Changing an antibody Fv against a DNA alkylation repair enzyme

The target was a DNA alkylation repair enzyme from a Bacteroidales bacterium.

Target sequence (residues unprefixed): MTNWAVCDTFCNHTMGAFLKSYPDYISRLYDWCSSPNKWIRRASAVSLIVPAREGLFLEESFKIAGLLLEDKEDLVQKGYGWLLKVSSHSHQEEVFNFVMERRGKMPRTALRYAIEKMPRELRSKAMEKIQ

Starting Fv (heavy chain H:, light chain L:, each numbered sequentially): VH: DVQLQESGPGLVKPSQSLSLTCTVTGYSKSSSKSGNWIRQFPGNKLEWMGYIESNGLTRYNPSLKSRISITRDTSKNQFFLQLNSVTTEDTATYYCAISYFYNSYWGQGTLVTVSA VL: DIVLTQSPTIMSVSPGEKVTLTCSASSSIKNHFIYWYQQKPGSSPKVWIYSADKLASGVPARFSGSGSGTSYSLTISSMEAEDAASYFCLQTQTLTRTFGGGTKLELK

Co-folded model of the target and the binder:
């Protein structure tokens, strides 16, 4: 899988629905987080976006984001950042705390994605410079 | 402060059902978290029994799947355990818990004894 | 299911001694999903170490965690009386979460 649009479409519509019906398979995504293929690493996060939009699988979404936290690929950073943003719709406080505890190591791209929809006060706190 | 409290009968007869309530106070968004049940047997062994997500989706330990039911009432910040067809081997201290980041808030536990 | 084995079941240790508690897994677990809990008599378990090697808030620096794959350890560099408790490992990699059988750490 070499195209982000094809990966995102497949993961969002097909994999998300599958994982809602068969949540035991979510643990397979943890192995995808260490794949040498950057598209597979991105897919590990994007596969949870549909359930996350419904407020589901927050713990598993945090596990994925934690495993991908320091990934150097821009498209992977955007992938798990997007997952965190969607999760924040139902779980704003939890996602904010996740970010605040990890922002020293979290790439700025992923950080900006994760907090995009938060109130200005929270976004300002998360973007504050660390010594 | 977040507090969890287990409540229900402390004594249950064999072949009947064990029913417990977990009440969460001090956290207005507790209904957005998974509610867990864990039990601790005499001799200290811990067993995760199952959980219920905010939307009602449940997951159970396969060893209990035919006997366990977890439900919730989000309007009262409560979730419930029912364990059917109990035997003396179900005697344990029952804990409820909710997850928060790497941490979990646990209740104090309630001893349930299964005895004739 | 992943089985976690802790031995010994009971360990007696003098003040000041180094303590190492072990947790063996039936299959490989990523470090991110290993926890250690401390439980004192009459209280519920509390998270002590998360992600295999990270101390929970308020845990003294004499505690550390280590390991990977199927072998994990909790170490106390110098035993203190307040460390006497039961310690459990937990894995959350699978949906069926599993605890180790625990080690009761006693002060001699």
């Amino acid at each position: 899988m070499t195209n982000w649009a094809v990966c995102d479409t497949f993961c969002n519509h097909t994999m998300g629905a599958f994982l809602k019906s068969y949540p035991d398979y979510i643990s397979r995504l943890y192995d995808w987080c260490s794949s040498p293929n950057k598209w597979i690493r991105r897919a590990s996060a994007v596969s949870l976006i549909v359930p996350a939009r419904e407020g589901l699988f927050l713990e598993e979404s945090f596990k994925i984001a934690g495993l991908l936290l320091e990934d150097k690929e821009d498209l992977v950073q955007k992938g798990y950042g997007w997952l965190l943003k969607v999760s924040s719709h139902s779980h704003q406080e939890e996602v904010f705390n996740f970010v605040m505890e990890r922002r020293g190591k979290m790439p700025r791209t992923a950080l900006r994605y994760a907090i995009e929809k938060m109130p200005r006060e929270l976004r300002s706190k998360a973007m504050e410079k660390i010594q | 402060d977040v507090q969890l409290q287990e409540s229900g009968p402390g004594l249950v007869k064999p072949s009947q059902s064990l029913s417990l309530t977990c009440t969460v106070t001090g956290y207005s968004k507790s209904s957005s978290k998974s509610g867990n049940w864990i039990r601790q047997f005499p001799g200290n062994k811990l067993e995760w029994m199952g959980y219920i997500e905010s939307n009602g989706l449940t997951r159970y330990n396969p060893s209990l799947k035919s006997r366990i039911s977890i439900t919730r009432d989000t309007s009262k910040n409560q979730f419930f355990l029912q364990l059917n067809s109990v035997t003396t081997e179900d005697t344990a201290t029952y804990y409820c818990a909710i997850s928060y980041f790497y941490n979990s808030y646990w209740g104090q536990g309630t001893l349930v004894t299964v005895s004739a | 299911d992943i089985v976690l084995t802790q031995s010994p079941t009971i360990m007696s240790v003098s003040p000041g001694e180094k303590v190492t508690l072990t947790c063996s897994a039936s299959s490989s677990i990523k470090n991110h999903f290993i926890y250690w809990y401390q439980q004192k008599p009459g209280s519920s378990p509390k998270v002590w170490i998360y992600s295999a090697d990270k101390l929970a808030s308020g845990v003294p620096a004499r505690f550390s965690g280590s390991g990977s794959g199927t072998s994990y350890s909790l170490t106390i560099s110098s035993m203190e009386a307040e460390d006497a408790a039961s310690y459990f490992c937990l894995q959350t990699q699978t949906l069926t979460r599993t605890f180790g059988g625990g080690t009761k750490l006693e002060l001699k």

All structures and outcomes here were computed rather than measured, and real binding may differ.

Round 1 made the change L:H32L, replacing a histidine that lay against the target's Lys63, Gly66 and Leu67. Predicted affinity went up, and the change was kept. Leucine still covered Gly66 and Leu67, although L:Lys30 lost its salt bridge to Asp31 and L:Thr92 its side-chain hydrogen bond to Lys63. Glycine leaves a shallow spot on a helix, and this one, beside a leucine, probably suited a nonpolar partner.

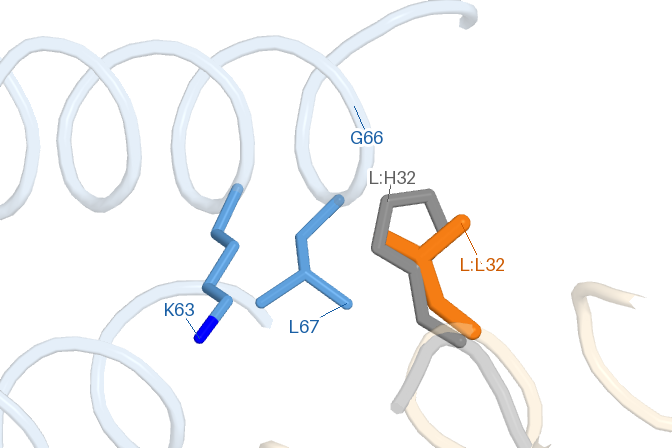
L:H32L, with the old side chain in gray, the new one in orange, and target Lys63, Gly66 and Leu67 in blue. The close-ups each come from a single predicted structure, whose polar contacts are dashed; the discussion ignores those that don't recur across predictions.

Round 2 combined H:R59K, H:F101R, L:K30G and L:R97P. H:Arg59 had touched Phe57, H:Phe101 had met Glu101 and Arg102, L:Lys30 had rested on Tyr30 and Leu67, and L:Arg97 had paired with Glu59. The modelled hold became far looser, and the set was dropped. The antibody could not be placed reliably, so no contact or single change could be blamed.

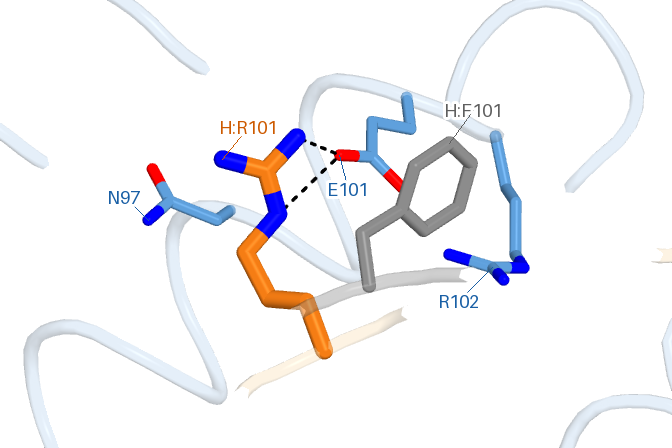
H:F101R with target Asn97, Glu101 and Arg102.

Round 3 tried H:L57I, at a leucine resting on the target's Phe57. This left the predicted interaction about as it was, and leucine stayed. Isoleucine touched the neighbouring Leu56 instead, apparently an even trade of nonpolar contacts.

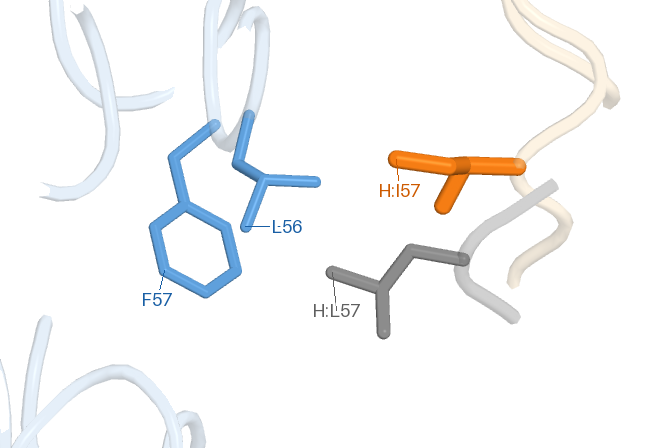
H:L57I beside target Leu56 and Phe57.

Round 4 made L:L32R, at the leucine covering Gly66 and Leu67. Computed affinity decreased relative to the best design so far, and the change was discarded. Arginine reached the same residues and L:Lys30 regained Asp31, but H:Lys33 stopped packing against Glu94. A charged group was probably a poorer match for this nonpolar patch.

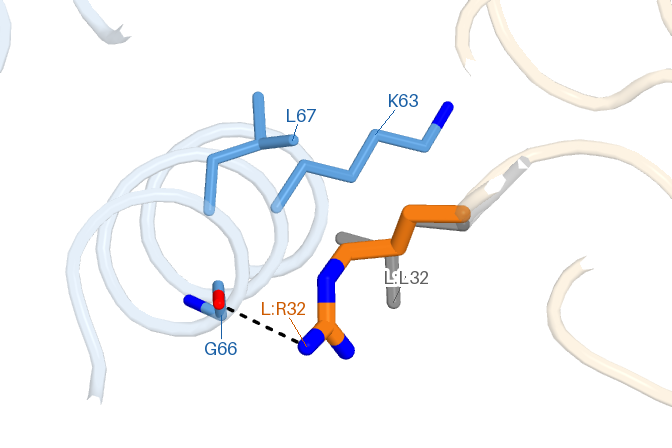
L:L32R near target Lys63, Gly66 and Leu67.

Round 5 introduced L:Q93N, shortening a glutamine that only grazed Ser27 and Tyr30. With it, the antibody was expected to bind better, and the change was carried forward. Asparagine made equally little contact, but the salt bridge from L:Lys30 to Asp31 returned. The benefit may have been indirect, though round 4 showed that restoring this bridge did not guarantee a gain.

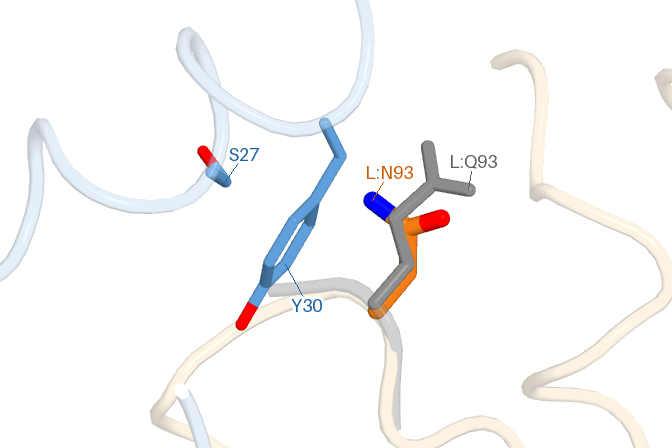
L:Q93N with target Ser27 and Tyr30.

Round 6 tested H:R59I, at an arginine that by now just brushed Pro23. Predicted affinity went down, so arginine remained. Isoleucine settled against Pro23 and the antibody shifted, gaining hydrogen bonds from H:Tyr27 to Glu94 and H:Lys33 to His91 while L:Lys30 left Tyr30. The shift may have cost more than the added contacts repaid.

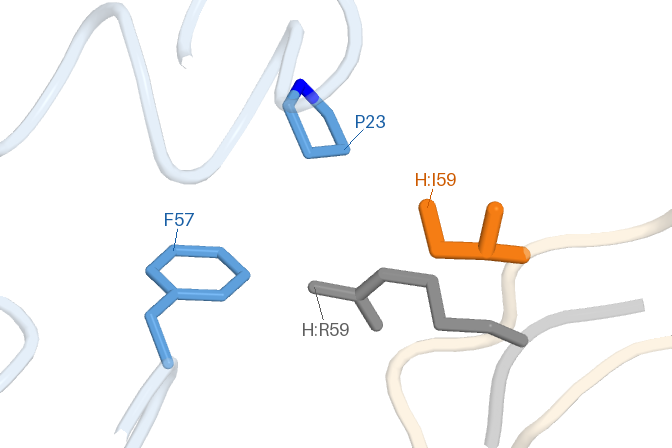
H:R59I with target Pro23 and Phe57.

Round 7 paired H:N55R with L:F33W. The asparagine had hydrogen-bonded to the backbone of Gly55, and the phenylalanine had sat among Tyr30, Lys63 and Leu67. The computed hold was far looser, and neither change was kept. No dependable binding arrangement emerged. Tryptophan may have been too bulky for that site, but its effect could not be separated from the arginine's.

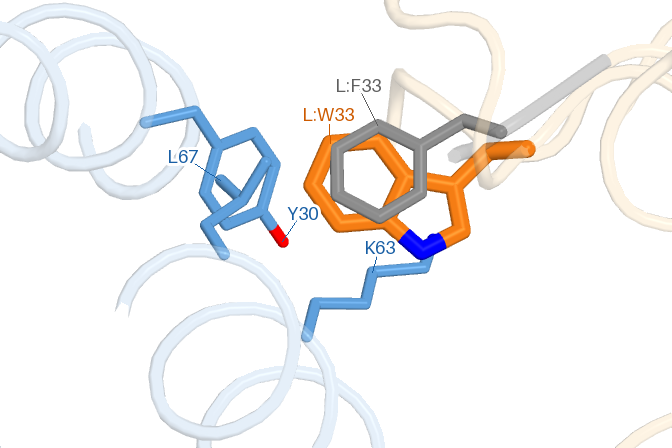
L:F33W among target Tyr30, Lys63 and Leu67.

Round 8 made H:S31N, at a serine in faint contact with Glu93. The predicted interaction was essentially unaltered, and serine stayed. Asparagine found no lasting partner. Elsewhere, H:Ser32 gained a hydrogen bond to Glu94, H:Phe101 traded Asn97 for Arg102, and L:Lys30 left Tyr30, adjustments that seemed to cancel out.

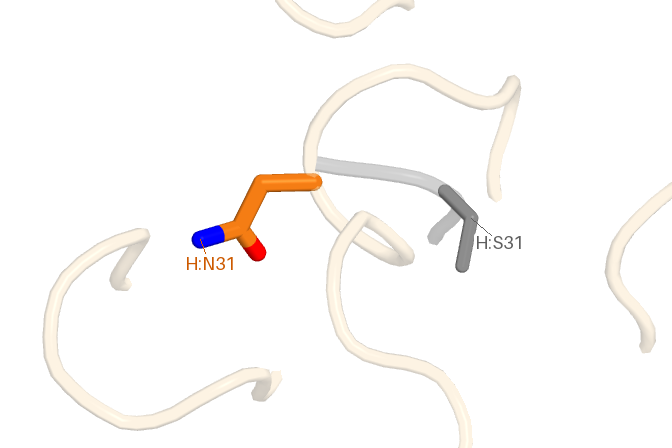
H:S31N, with the old binder laid onto the new pose and no target residue near enough to draw.

Round 9 combined H:S31K, H:R59V, L:L32I and L:R97Q. The heavy-chain residues had skimmed Glu93 and Pro23 respectively, L:Leu32 had covered Gly66 and Leu67, and L:Arg97 had formed a salt bridge with Glu59. Modelled affinity fell far below that of the best design so far, and all were discarded. H:Val59 met Pro23 and L:Ile32 added Lys63, while H:Lys31 and L:Gln97 held nothing steadily. The antibody moved, and L:Lys30 lost Tyr30 and Asp31. That displacement perhaps mattered, but its cause was not isolated.

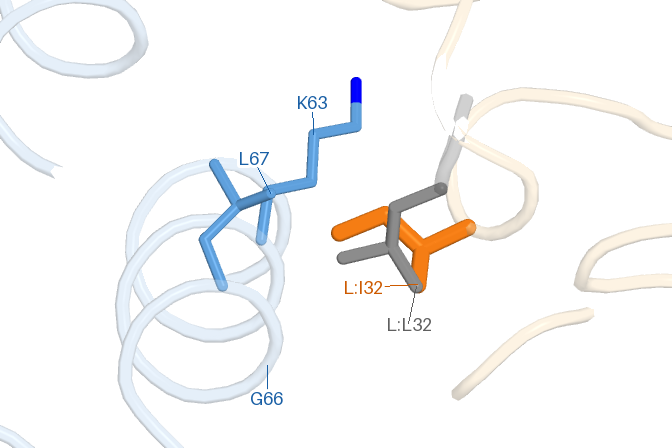
L:L32I beside target Lys63, Gly66 and Leu67.

Round 10 returned to L:L32R, now with L:Asn93 present and the leucine still over Gly66 and Leu67. The antibody was expected to bind worse, and leucine was retained. Arginine kept those contacts, but H:Lys33 lost its packing against Glu94 and L:Lys30 came off Leu67. The same result in a second background supported the inference that this patch disfavored charge.

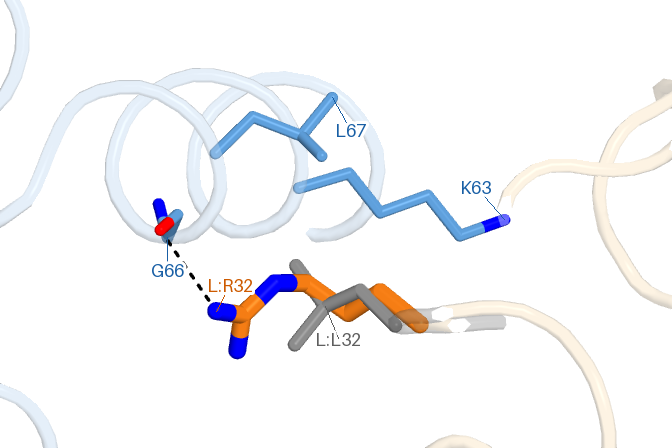
L:L32R with target Lys63, Gly66 and Leu67.

Round 11 brought together H:E53Q, H:Y100L, H:F101L and H:N103Y. H:Glu53 had sat near the like-charged Glu60, H:Tyr100 had scarcely reached Asn97, H:Phe101 had lain against Asn97, Phe98 and Glu101, and H:Asn103 had lacked a regular partner. Predicted affinity rose, and the whole set was adopted.

H:Leu100 now nestled against Leu58, Phe62 and Glu94, and H:Leu101 also met Phe62. H:Ser32 hydrogen-bonded to Glu94 and packed against it in place of H:Lys33, while L:Arg97 came near Lys63. Neither H:Gln53 nor H:Tyr103 made steady contact. Burying nonpolar surface around Phe62 and relieving repulsion at Glu60 were both plausible contributions, but neither was tested alone.

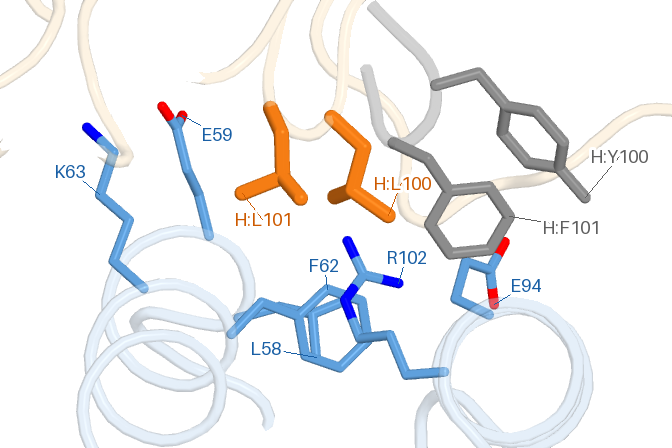
H:Y100L and H:F101L near target Leu58, Phe62 and Glu94, with the old binder laid onto the new pose.

Round 12 paired L:L95T with L:R97D. The leucine had touched Asp24, and the arginine had bridged to Glu59 while lying close to the positive Lys63. The modelled hold tightened, and both changes were kept. Threonine still touched Asp24, aspartate had no consistent partner, and L:Lys30 left Tyr30. However, H:Leu100 and H:Leu101 now pressed against Glu59, which also hydrogen-bonded to the H:Leu101 backbone. Removing the arginine may have eased repulsion and freed Glu59 for the heavy chain, outweighing the lost salt bridge, though threonine could also have contributed.

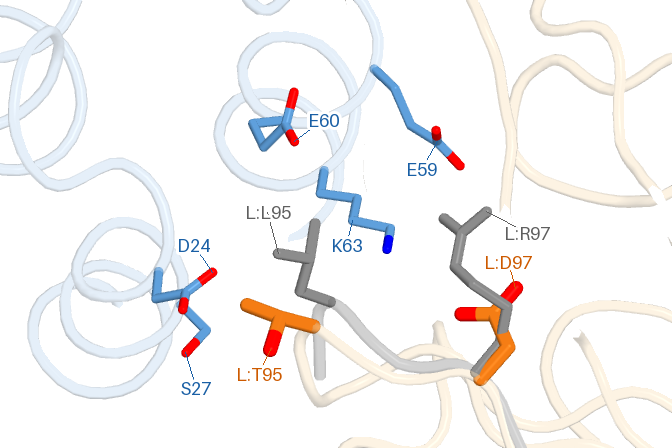
L:L95T and L:R97D with target Asp24, Glu59 and Lys63.

Round 13 tried H:R59H and L:T92W. The arginine had by then formed a salt bridge with Glu60, and the threonine's backbone had hydrogen-bonded to Lys63. Together they greatly weakened the predicted interaction and were dropped. The antibody's placement was too uncertain to read contacts from, so lost charge pairing and crowding by tryptophan remained guesses.

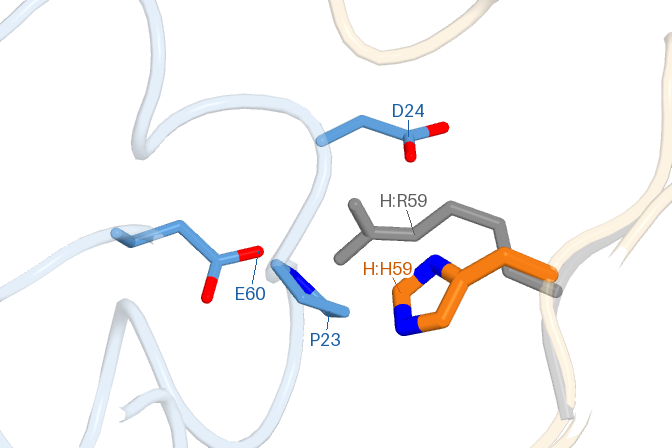
H:R59H near target Pro23, Asp24 and Glu60, with the variant laid onto the earlier design's pose.

Round 14 made H:S32T and L:T95L. The serine had fitted against His91 and Glu94, hydrogen-bonding to both, and the threonine had touched Asp24. Computed affinity decreased against the best design so far, and the pair was set aside. H:Thr32 only grazed Glu93 and Glu94, while L:Leu95 met Pro23 and Glu60. The extra methyl group at H:32 may have spoiled a close polar fit, although the leucine could have shared the cost.

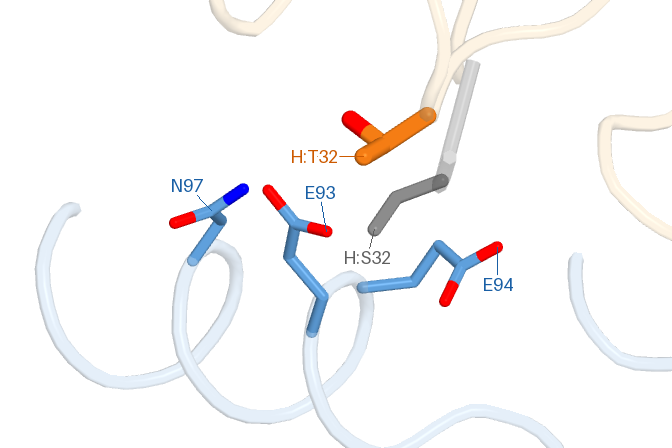
H:S32T near target Glu93, Glu94 and Asn97, with the old binder laid onto the new pose.

Round 15 combined L:K30R and L:L32D. The lysine had bridged to Asp31, hydrogen-bonded to Ser34 and leaned on Leu67, next to the leucine covering Gly66 and Leu67. The antibody was expected to bind far worse, and neither change survived. In a shifted complex, arginine kept only Leu67, aspartate paired with Arg102, and L:Phe33 lost Tyr30. As with arginine earlier, a charge at L:32 probably suited the patch poorly, but here it was not the only change.

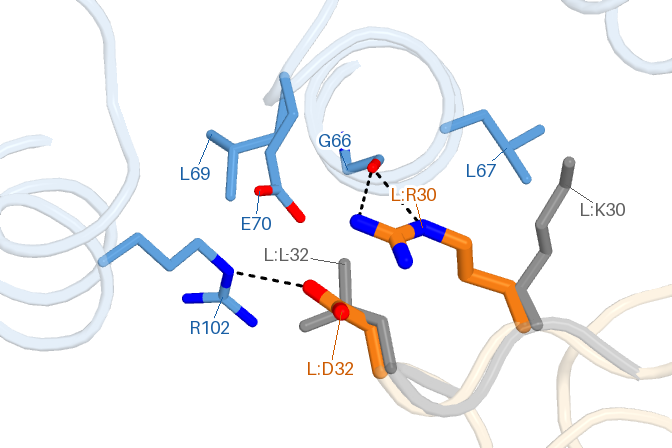
L:K30R and L:L32D near target Gly66, Leu67 and Arg102, with the old binder laid onto the new pose.

Round 16 tested H:L100G and H:L101I, at the leucines that together covered Leu58, Glu59, Phe62, Lys63 and Glu94. Predicted affinity dropped sharply, and both leucines stayed. Glycine hardly reached Glu59, isoleucine kept only Phe62, and H:Ser32 lost its hydrogen bonds. New bonds from H:Tyr51 to Glu60 and H:Gln53 to the Phe57 backbone did not compensate. Removing one side chain and branching its neighbour closer to the backbone likely hollowed out the interface.

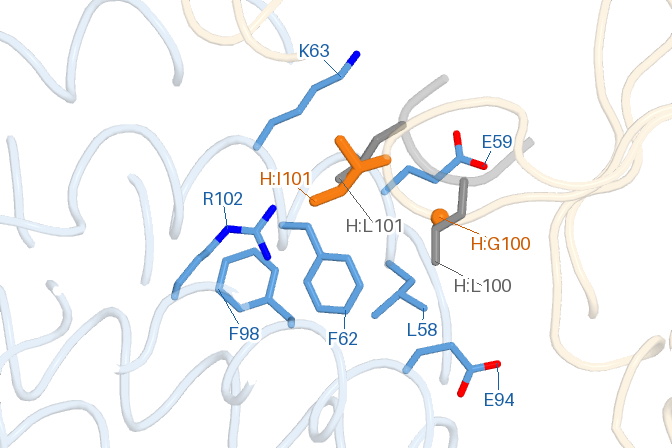
H:L100G and H:L101I with target Leu58, Glu59, Phe62, Lys63 and Glu94.

Round 17 paired H:L101M with L:T92Y. The leucine had lain against Glu59, Phe62 and Lys63 with its backbone bonded to Glu59, and the threonine's backbone had bonded to Lys63. The modelled hold was much looser, and the pair was discarded. Tyrosine preserved its backbone bond, but methionine lay against Phe62, Phe98 and Arg102, away from Glu59. Hydrogen bonds from H:Ser32 to His91 and L:Lys30 to Ser34 also vanished. Either the longer methionine or the bulkier tyrosine could have disturbed the fit.

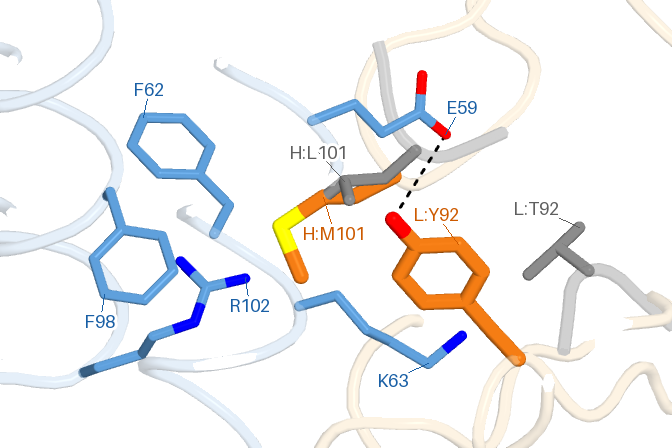
H:L101M and L:T92Y with target Glu59, Phe62, Lys63, Phe98 and Arg102.

The best design overall came from round 12 and carried H:E53Q, H:Y100L, H:F101L, H:N103Y, L:H32L, L:Q93N, L:L95T and L:R97D. It was predicted to bind far better than the starting antibody, and its interface was modelled with confidence.

Final sequence: VH: DVQLQESGPGLVKPSQSLSLTCTVTGYSKSSSKSGNWIRQFPGNKLEWMGYIQSNGLTRYNPSLKSRISITRDTSKNQFFLQLNSVTTEDTATYYCAISLLYYSYWGQGTLVTVSA VL: DIVLTQSPTIMSVSPGEKVTLTCSASSSIKNLFIYWYQQKPGSSPKVWIYSADKLASGVPARFSGSGSGTSYSLTISSMEAEDAASYFCLQTNTTTDTFGGGTKLELK

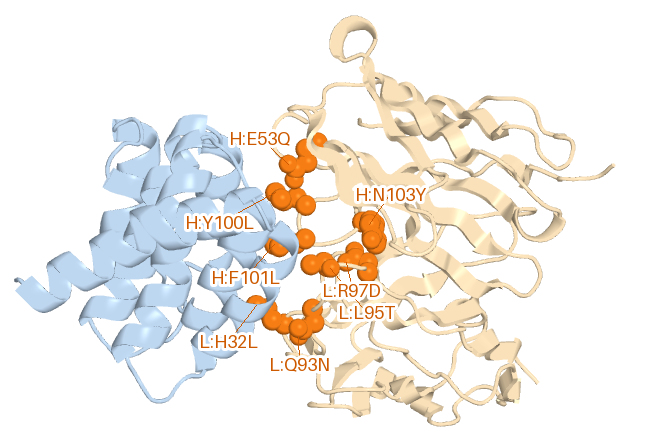
The whole final complex, with the target in pale blue, the binder in pale orange and side chains that differ from the start as orange spheres.

The predictions favored nonpolar side chains along the target's helical stretch from Leu58 to Leu67: leucines at H:100 and H:101 around Phe62, leucine at L:32 over Gly66 and Leu67, and phenylalanine at L:33 among Tyr30, Lys63 and Leu67. Of these, only L:32 was tested alone. Backbone hydrogen bonds from H:101 to Glu59 and L:92 to Lys63 accompanied this packing.

Around that core, the favored design placed a small serine at H:32 against His91 and Glu94, and threonine at L:95 against Asp24. Positive side chains met acidic ones, with H:Lys29 at Glu93, H:Arg59 at Glu60 and L:Lys30 at Asp31. Asparagine was preferred to glutamine at L:93 despite making little contact.

The predictions argued most directly against charge at L:32 and against trading H:Arg59 for a nonpolar residue. Less certainly, because those changes came in groups, they favored avoiding like charges beside Glu60 and Lys63, bulkier residues at H:32, L:33 and L:92, and replacement of the leucines at H:100 and H:101.